Mutations of an antibody Fv against sporulation protein YabP

The binder covers a mostly β-strand surface of sporulation protein YabP from Proteinivoraceae, where acidic side chains lie beside exposed hydrophobic ones. All structures and binding effects here are model predictions, and experiments might show otherwise.

Target sequence: MSLEKQRENKEHKLVLTNQKKLEITGIEEVDSFNQEEIILVTFDNDLLAIKGEDLNVKNLSTDVGKVSIEGTVYEIIYAADKDSGKKGKGIIGKLFR

Starting Fv: VH: QVQLVQSGAEVKKPGSSVKVSCKASGGRSRPYNISWVRQAPGQGLEWMGWIFSFTGKTNYAQKFQGRVIITADESSNTAYMELNSLKSEDTAVYYCAKIRLISSDDDDPKLAPLFIIWGQGTMVTVSS VL: DIVLTQTPLSLPVSLGDQASISCRSSQSLLDSNANPGFHWYLQKPGQSPKLLIYKVSNRYSGVPDRFSGSGSGTDFTLKISRVEAEDLGVYFCSQSVSTDDVTFGAGTKLELK

Predicted structure:
Amino acid sequence: MSLEKQRENKEHKLVLTNQKKLEITGIEEVDSFNQEEIILVTFDNDLLAIKGEDLNVKNLSTDVGKVSIEGTVYEIIYAADKDSGKKGKGIIGKLFR
Amino acid sequence: QVQLVQSGAEVKKPGSSVKVSCKASGGRSRPYNISWVRQAPGQGLEWMGWIFSFTGKTNYAQKFQGRVIITADESSNTAYMELNSLKSEDTAVYYCAKIRLISSDDDDPKLAPLFIIWGQGTMVTVSS
Amino acid sequence: DIVLTQTPLSLPVSLGDQASISCRSSQSLLDSNANPGFHWYLQKPGQSPKLLIYKVSNRYSGVPDRFSGSGSGTDFTLKISRVEAEDLGVYFCSQSVSTDDVTFGAGTKLELK
Repeated sequence: MSLEKQRENKEHKLVLTNQKKLEITGIEEVDSFNQEEIILVTFDNDLLAIKGEDLNVKNLSTDVGKVSIEGTVYEIIYAADKDSGKKGKGIIGKLFR
Repeated sequence: QVQLVQSGAEVKKPGSSVKVSCKASGGRSRPYNISWVRQAPGQGLEWMGWIFSFTGKTNYAQKFQGRVIITADESSNTAYMELNSLKSEDTAVYYCAKIRLISSDDDDPKLAPLFIIWGQGTMVTVSS
Repeated sequence: DIVLTQTPLSLPVSLGDQASISCRSSQSLLDSNANPGFHWYLQKPGQSPKLLIYKVSNRYSGVPDRFSGSGSGTDFTLKISRVEAEDLGVYFCSQSVSTDDVTFGAGTKLELK
């Protein structure tokens, strides 16, 4: 998360506890989900993939942009939206499929 | 600002099929998750199904299972709804809508769609 | 399916009136918490529906504060404190408690007397 917005009031943070409980702030929306993969969109329009087993969204607060996920987390992957914010299709799709 | 622009009105005969397009423009390049909702003349709204455009995963309302096919083309940011075996009661305005997933239950969390941006609608008339 | 029953089906008003629209669910939309997936949409004449209120009481972006939603369980209410001309149209309640069960009420037409 960049600090270029000095008055940024919605940080992007991840807190993973025991590989089982993941709390994330700075999330604009949930793009898609199943028990093996949850795809999130950050406020900066980056994709964030959470891969694992028995994944469930336990809380979603769109007002503050907070998501709570439980399950076994194996991977946390960002796909940057710099160059691909307007063109982030083929390569990002391969990473998350 | 994201806009959803749908294909034009169609007149169809019973037994035929229709395919309505929904193109997202003016927003990000990443494809949007799209739901389809119809409204018969003088009637209320009826949900048909949705697609996660990025993954291609779909879910259809039970009433339309087996007759509706929802697809998406990532490269053109366009979703499609095809309804087969048309009958006169399928005469309606067909809307696409961008969905946002929300939590609908805190104790047994389930994500459910919220329809935040709607296309202009496509009139499909089924008549002999 | 969960059936939503709106009352009244037609609500004639004068500009400046307070308006109240009810929606009843055939099944409780309660989980153990207060904010089920119950929403309100407004369809103005000749337009597509637009989201107004989500999760019972949350106003969507750009919705004036004269709109308020309330309710729990099976009984939900939309109130407009002072009806303006741009508020005229058909109001639909909706539930989306899961990804495969989305239903709408039949609509309440808010119209001038």

Numbering is sequential along each chain. Binder residues are marked VH or VL, and unmarked residues belong to the target. Each mutant is built on and compared with the baseline, the best design so far.

(1) The first mutant combines VH R30T, F52P, F54Y and I99V. VH Arg30 contacts Val41, Asn45 and Leu47 and forms a salt bridge with Asp81. VH Phe52 rests on Ser32 and Phe33, VH Phe54 on Ile39, Leu47, Ile92 and Phe96, and VH Ile99 grazes Glu29. Predicted binding is reduced, and no reliable pose emerges. Losing both a salt bridge and an aromatic contact may be responsible, but the mutations cannot be separated.

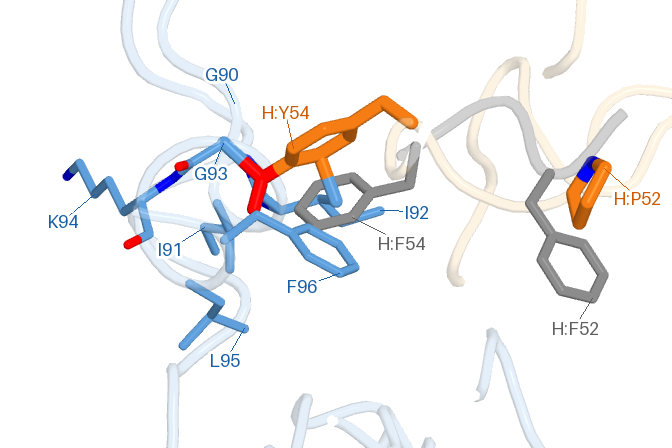
VH F54Y and F52P with target residues Gly90 to Phe96; in close-ups, old side chains are gray, new ones orange and target residues blue. In every panel, a dashed line is a polar contact in that particular model; the text counts only contacts that most of the models share.

(2) VH T55L replaces a CDR-H2 threonine that only brushes Ser32 and Ile39. It is predicted to boost binding and enters the baseline. The leucine lies against Ser32, Phe33, Glu37 and Ile39, so its longer nonpolar side chain probably fills space that threonine leaves open.

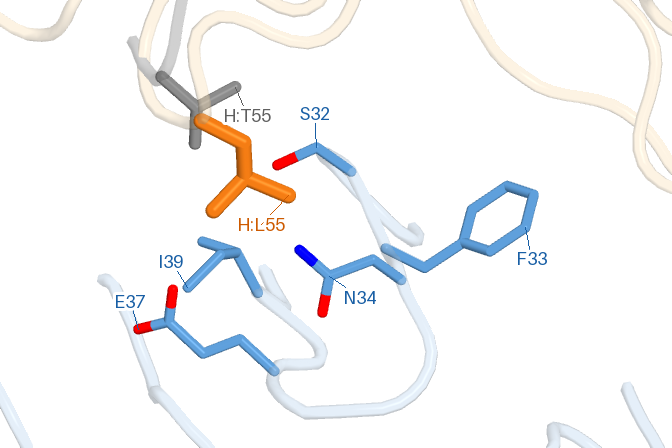
VH T55L with target Ser32, Phe33, Glu37 and Ile39.

(3) VH L101K changes a CDR-H3 leucine seated on Val30 and Phe33. The predicted effect is negative. The lysine forms a salt bridge with Glu29 and hydrogen bonds to the Val30 and Asp31 backbone, but the pose shifts and VH Phe52 leaves Ser32 and Phe33. The new polar bonds apparently do not repay the lost hydrophobic packing.

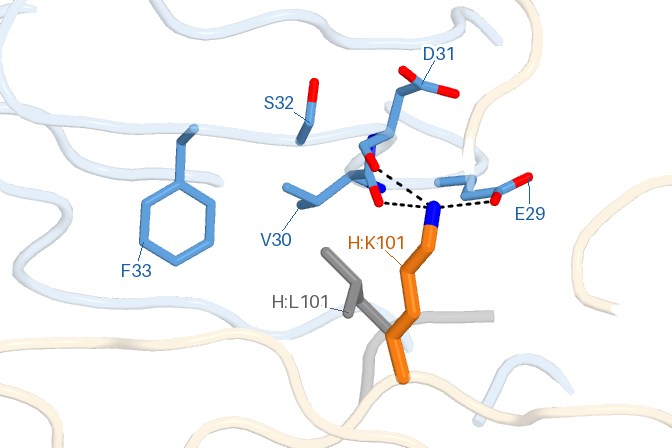
VH L101K with target residues Glu29 to Phe33.

(4) VH R28L and S29I alter CDR-H1, where the arginine now sits at the edge of Asn45 and Asp81 and the serine hydrogen-bonds to the Asp81 backbone. Predicted binding is essentially unchanged, so the baseline stays. VH Leu28 meets Asn45, while VH Ile29 only skims Asp81. Modest new packing may offset the lost hydrogen bond.

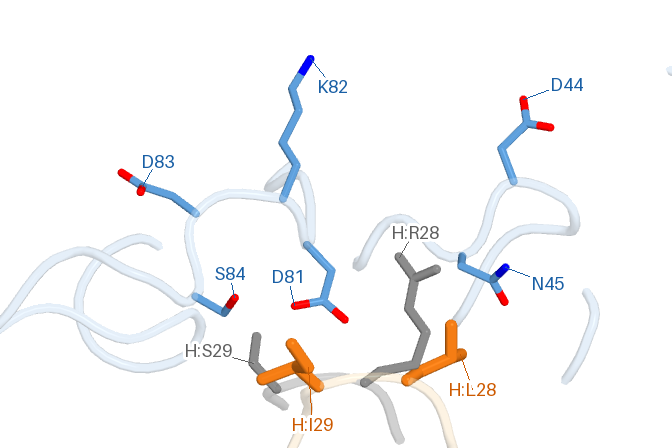
VH R28L and S29I with target Asn45 and Asp81.

(5) VH R28K and S29R revisit those two positions, together with VH F54Y and L101D. The phenylalanine contacts Ile39, Ile92 and Phe96, and the leucine Val30 and Phe33. This mutant is far inferior by the score and cannot be placed with confidence. Aspartate is a plausible cause, since it brings negative charge to a hydrophobic patch flanked by Glu29 and Asp31, though it is not tested alone.

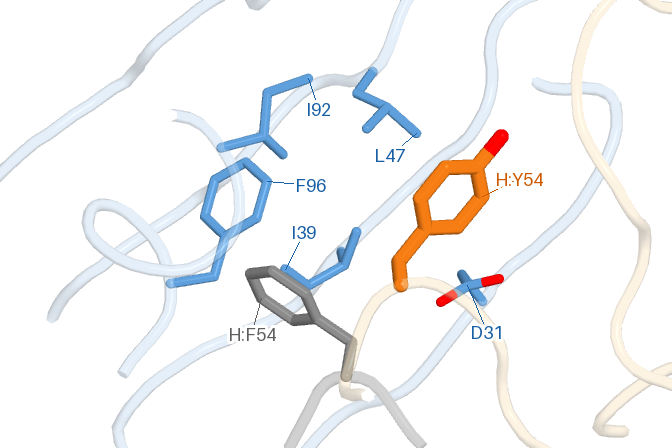
VH F54Y with target Ile39, Leu47, Ile92 and Phe96.

(6) VH L55H and L101W exchange two leucines, the first touching Ser32, Phe33, Glu37 and Ile39, the second Val30 and Phe33. The predicted effect is neutral, and neither is kept. The histidine hydrogen-bonds to Ser32 and contacts Ile39 and Phe96, while the tryptophan retains both of its predecessor's partners. Salt bridges also appear from VH Arg30 to Asp31 and from VH Lys98 to Glu29. Both sites seem able to accommodate a ring, although gains and losses could be cancelling.

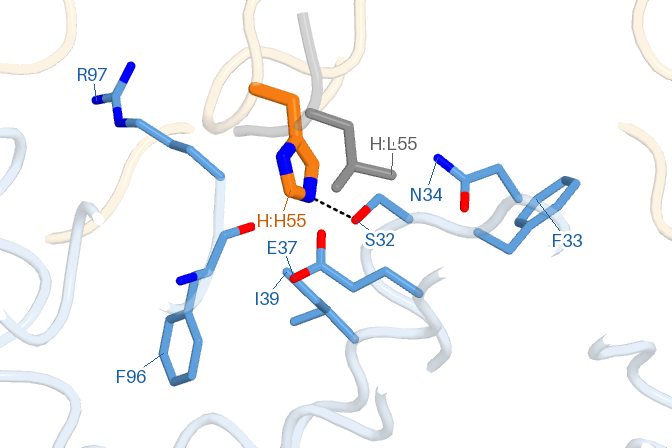
VH L55H with target Ser32, Ile39 and Phe96.

(7) VH F52Y and P109K change the phenylalanine on Ser32 and Phe33 and a CDR-H3 proline on Val57 and Lys58. The pair is predicted to diminish binding. The tyrosine keeps only Ser32, and the lysine only Lys58. Each thus gives up a hydrophobic partner, which may outweigh the packing gained elsewhere on Leu60.

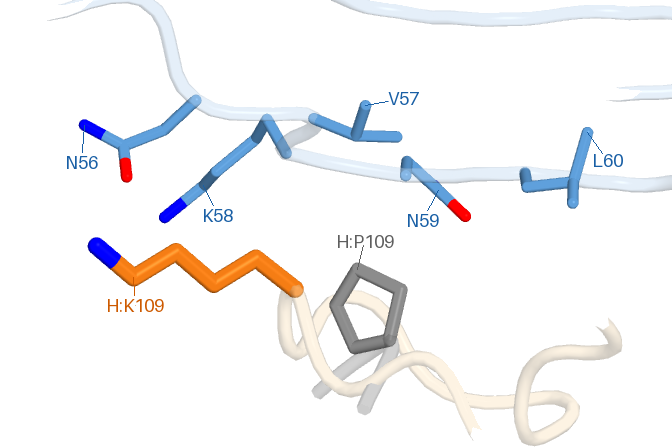
VH P109K with target Val57 and Lys58.

(8) This mutant carries VH F52K, L101F and D106E with VL P36I. VH Phe52 and VH Leu101 both touch Phe33, the backbone of VH Asp106 hydrogen-bonds to Asn59, and VL Pro36 has no consistent target contact. Predicted binding is greatly reduced, with no dependable pose. Putting a charge in place of the ring beside Phe33 is one possible explanation among four mutations.

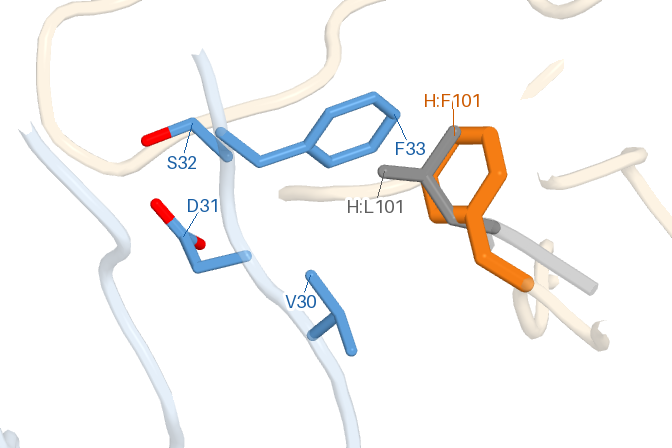
VH L101F with target residues Val30 to Phe33.

(9) VH K57E and S103M replace residues that only lightly touch Phe33 and Leu60, respectively. The predicted effect is strongly positive, and both join the baseline. The glutamate lies against Asn34 and hydrogen-bonds to it. The methionine stretches along Val57, Lys58, Asn59 and Leu60, while VH Pro109 loses Val57 and Lys58. Two marginal positions become substantial contacts, which likely explains the gain, though the share of each is unknown.

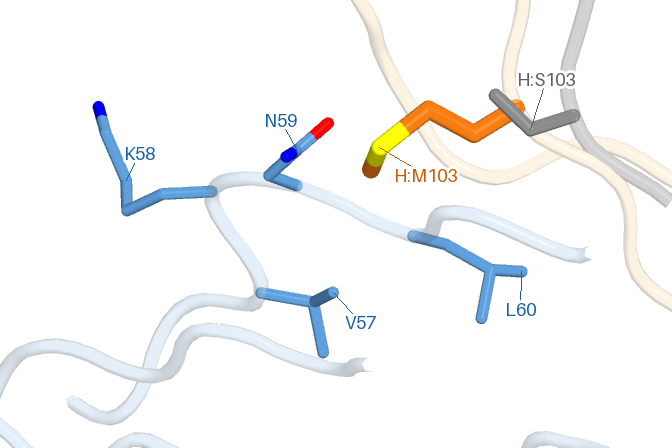
VH S103M with target residues Val57 to Leu60.

(10) VH F52K and L101V alter the phenylalanine on Ser32 and Phe33 and the leucine on Val30 and Phe33. The pair is predicted to diminish binding sharply, and the pose becomes uncertain. VH F52K is shared with mutant 8, which casts suspicion on the lysine, but the shorter valine may also cover its patch poorly.

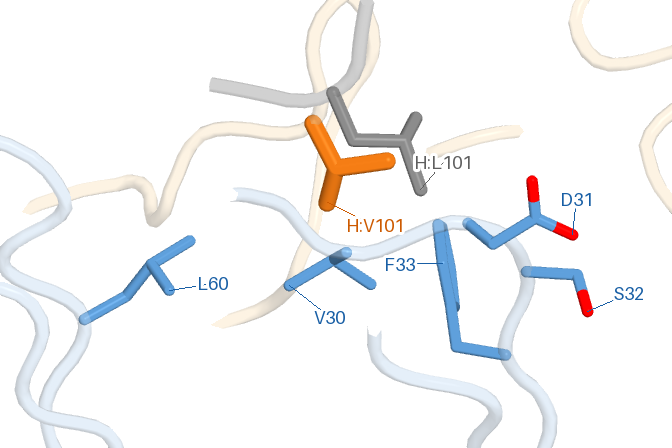
VH L101V with target Val30 and Phe33.

(11) VH L55I is paired with VL Y54K. The leucine spans Ser32, Phe33, Glu37 and Ile39, and the framework tyrosine rests on Leu3 and hydrogen-bonds to its backbone. By the score the mutant is far inferior, and it yields no trustworthy pose. Isoleucine branches closer to the backbone and may fit less well, or the loss of the tyrosine contact may matter more.

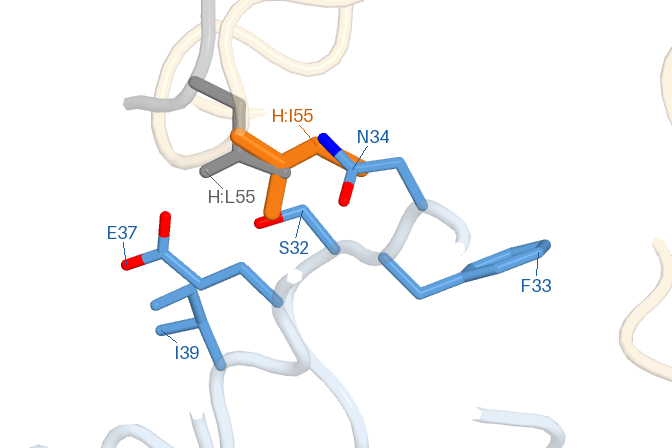
VH L55I, overlaid on the earlier design's pose, with target Ser32, Phe33, Glu37 and Ile39.

(12) VH N33T and L55G come with VL N58Q and R59S. VH Asn33 hydrogen-bonds to the Asp31 backbone, and VH Leu55 has the same four partners. VL Asn58 makes no lasting contact, and VL Arg59 grazes Met1. Predicted binding is much reduced. The threonine preserves the hydrogen bond and the VL positions stay peripheral, but the glycine only brushes Phe96 and the pose moves. Removal of the leucine side chain is the likeliest cause.

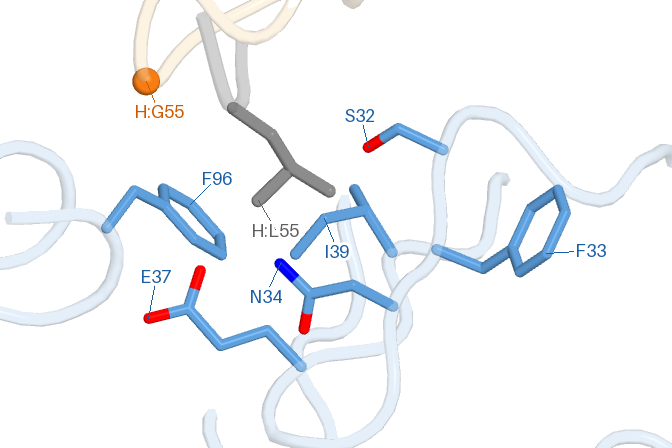
VH L55G with target Ser32, Phe33, Glu37, Ile39 and Phe96.

(13) VH L55P and E57R change that leucine and the glutamate bonded to Asn34. The predicted effect is strongly negative. In a shifted pose, the proline contacts Phe96 instead of the leucine's partners, the arginine bonds to the Phe33 backbone, and VH Arg30 leaves Val41 and Leu47. Losing two CDR-H2 anchors together probably unseats the loop.

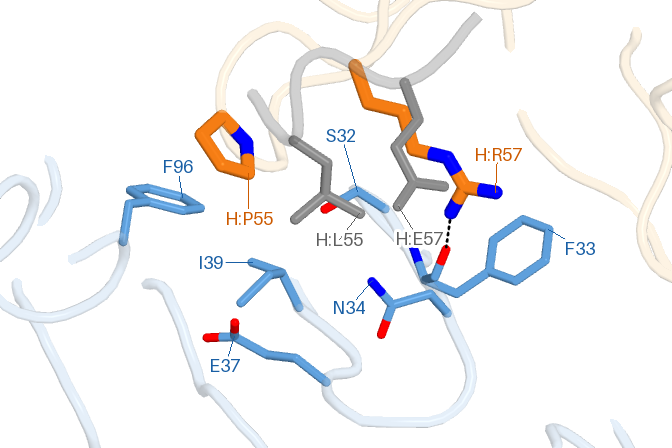
VH L55P and E57R with target Phe33, Asn34, Ile39 and Phe96.

(14) VH F54Y alone adds a hydroxyl to the ring that contacts Ile39, Leu47 and Phe96. Predicted binding is about the same, and the baseline is retained. The tyrosine keeps Leu47 and Phe96 but not Ile39. Either ring appears acceptable here, which suggests that other mutations drive the results of mutants 1 and 5.

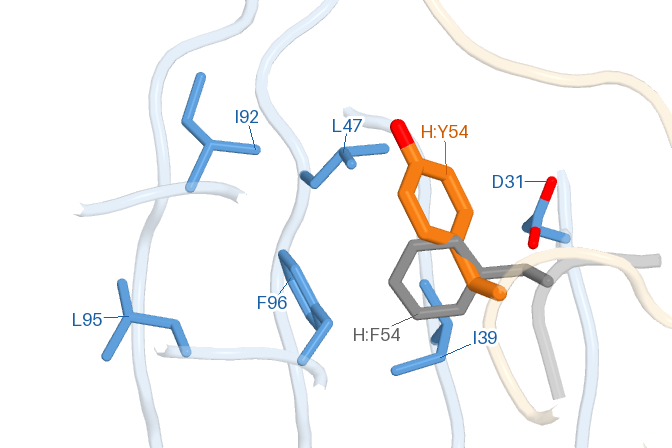
VH F54Y with target Ile39, Leu47 and Phe96.

(15) VH R30H, E57W and M103R are combined with VL N58H. VH Arg30 contacts Val41 and Leu47 and pairs with Asp81, VH Glu57 bonds to Asn34, and VH Met103 covers Val57 to Leu60. VL Asn58 has no steady partner. The set is predicted to diminish binding greatly. VH His30 touches Leu47 and Asp81 without a salt bridge, while VH Trp57 and VH Arg103 make only glancing contacts. The pose shifts, taking VH Phe52 and VL Thr99 off Phe33. These losses probably add up.

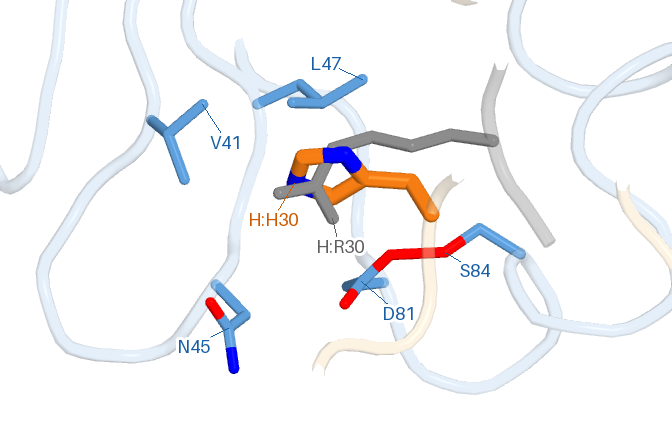
VH R30H with target Val41, Leu47 and Asp81.

(16) This mutant carries VH N33S, F54Y, D105G and P113I. The asparagine bonds to the Asp31 backbone, the phenylalanine contacts Ile39, Leu47 and Phe96, and the other two have no regular target contact. Predicted binding is improved, and all four are kept. The serine maintains the backbone bond. The tyrosine rests on Ile39, Leu47 and Arg97, and its backbone hydrogen-bonds to Arg97. As the pose shifts, VH Arg28 gains Leu47 and a salt bridge with Asp31, while VH Arg30 trades its Asp81 salt bridge for a bond to the Ala80 backbone. Since VH F54Y alone is neutral, the gain presumably needs at least one other mutation, but the contacts do not reveal which.

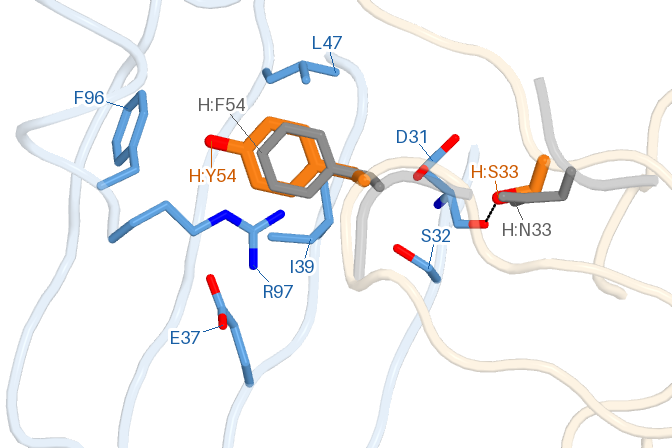
VH F54Y and N33S with target Asp31, Ile39, Leu47 and Arg97.

Mutant 16 is the best design overall, far superior to the start by the score, with a confidently modelled interface. It carries VH N33S, F54Y, T55L, K57E, S103M, D105G and P113I.

Final Fv: VH: QVQLVQSGAEVKKPGSSVKVSCKASGGRSRPYSISWVRQAPGQGLEWMGWIFSYLGETNYAQKFQGRVIITADESSNTAYMELNSLKSEDTAVYYCAKIRLIMSGDDDPKLAILFIIWGQGTMVTVSS VL: DIVLTQTPLSLPVSLGDQASISCRSSQSLLDSNANPGFHWYLQKPGQSPKLLIYKVSNRYSGVPDRFSGSGSGTDFTLKISRVEAEDLGVYFCSQSVSTDDVTFGAGTKLELK

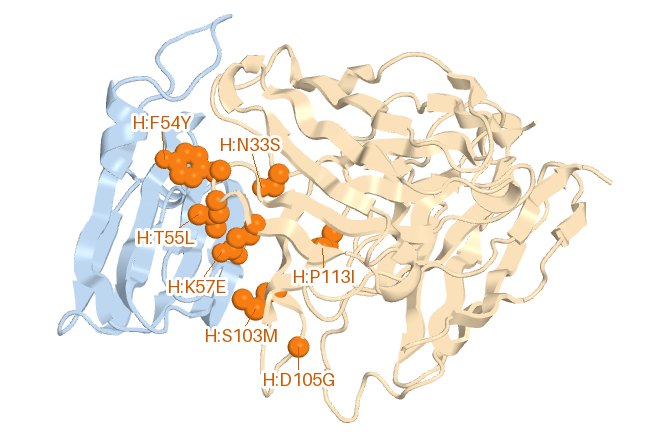
The final complex, with the target pale blue, the binder pale orange and side chains that differ from the start as orange spheres.

The predictions favor a binder that surrounds Phe33 with nonpolar side chains, here VH Phe52, Leu55, Leu101 and Leu111, helped by VL Thr99. Leucine at VH 55 has the clearest support, as the only gain from a single mutation. An aromatic ring at VH 54 suits Ile39 and Leu47. Glutamate at VH 57, bonded to Asn34, and methionine at VH 103, reaching Leu60, are favored as a pair.

Around this core, the modelled interface places VH Arg100, Lys98 and Arg28 against the acidic Glu28, Glu29 and Asp31, respectively. VH Arg30 lies on Leu47, and a small polar residue at VH 33 bonds to the Asp31 backbone.

The predictions disfavor lysine at VH 101, even though it gains a salt bridge. Less certainly, because these mutations are never tested alone, they argue against aspartate at VH 101, replacing VH Phe52 or VH Arg30, and glycine, proline or isoleucine at VH 55. On this surface, added polar bonds are not expected to make up for uncovering the hydrophobic patch around Phe33.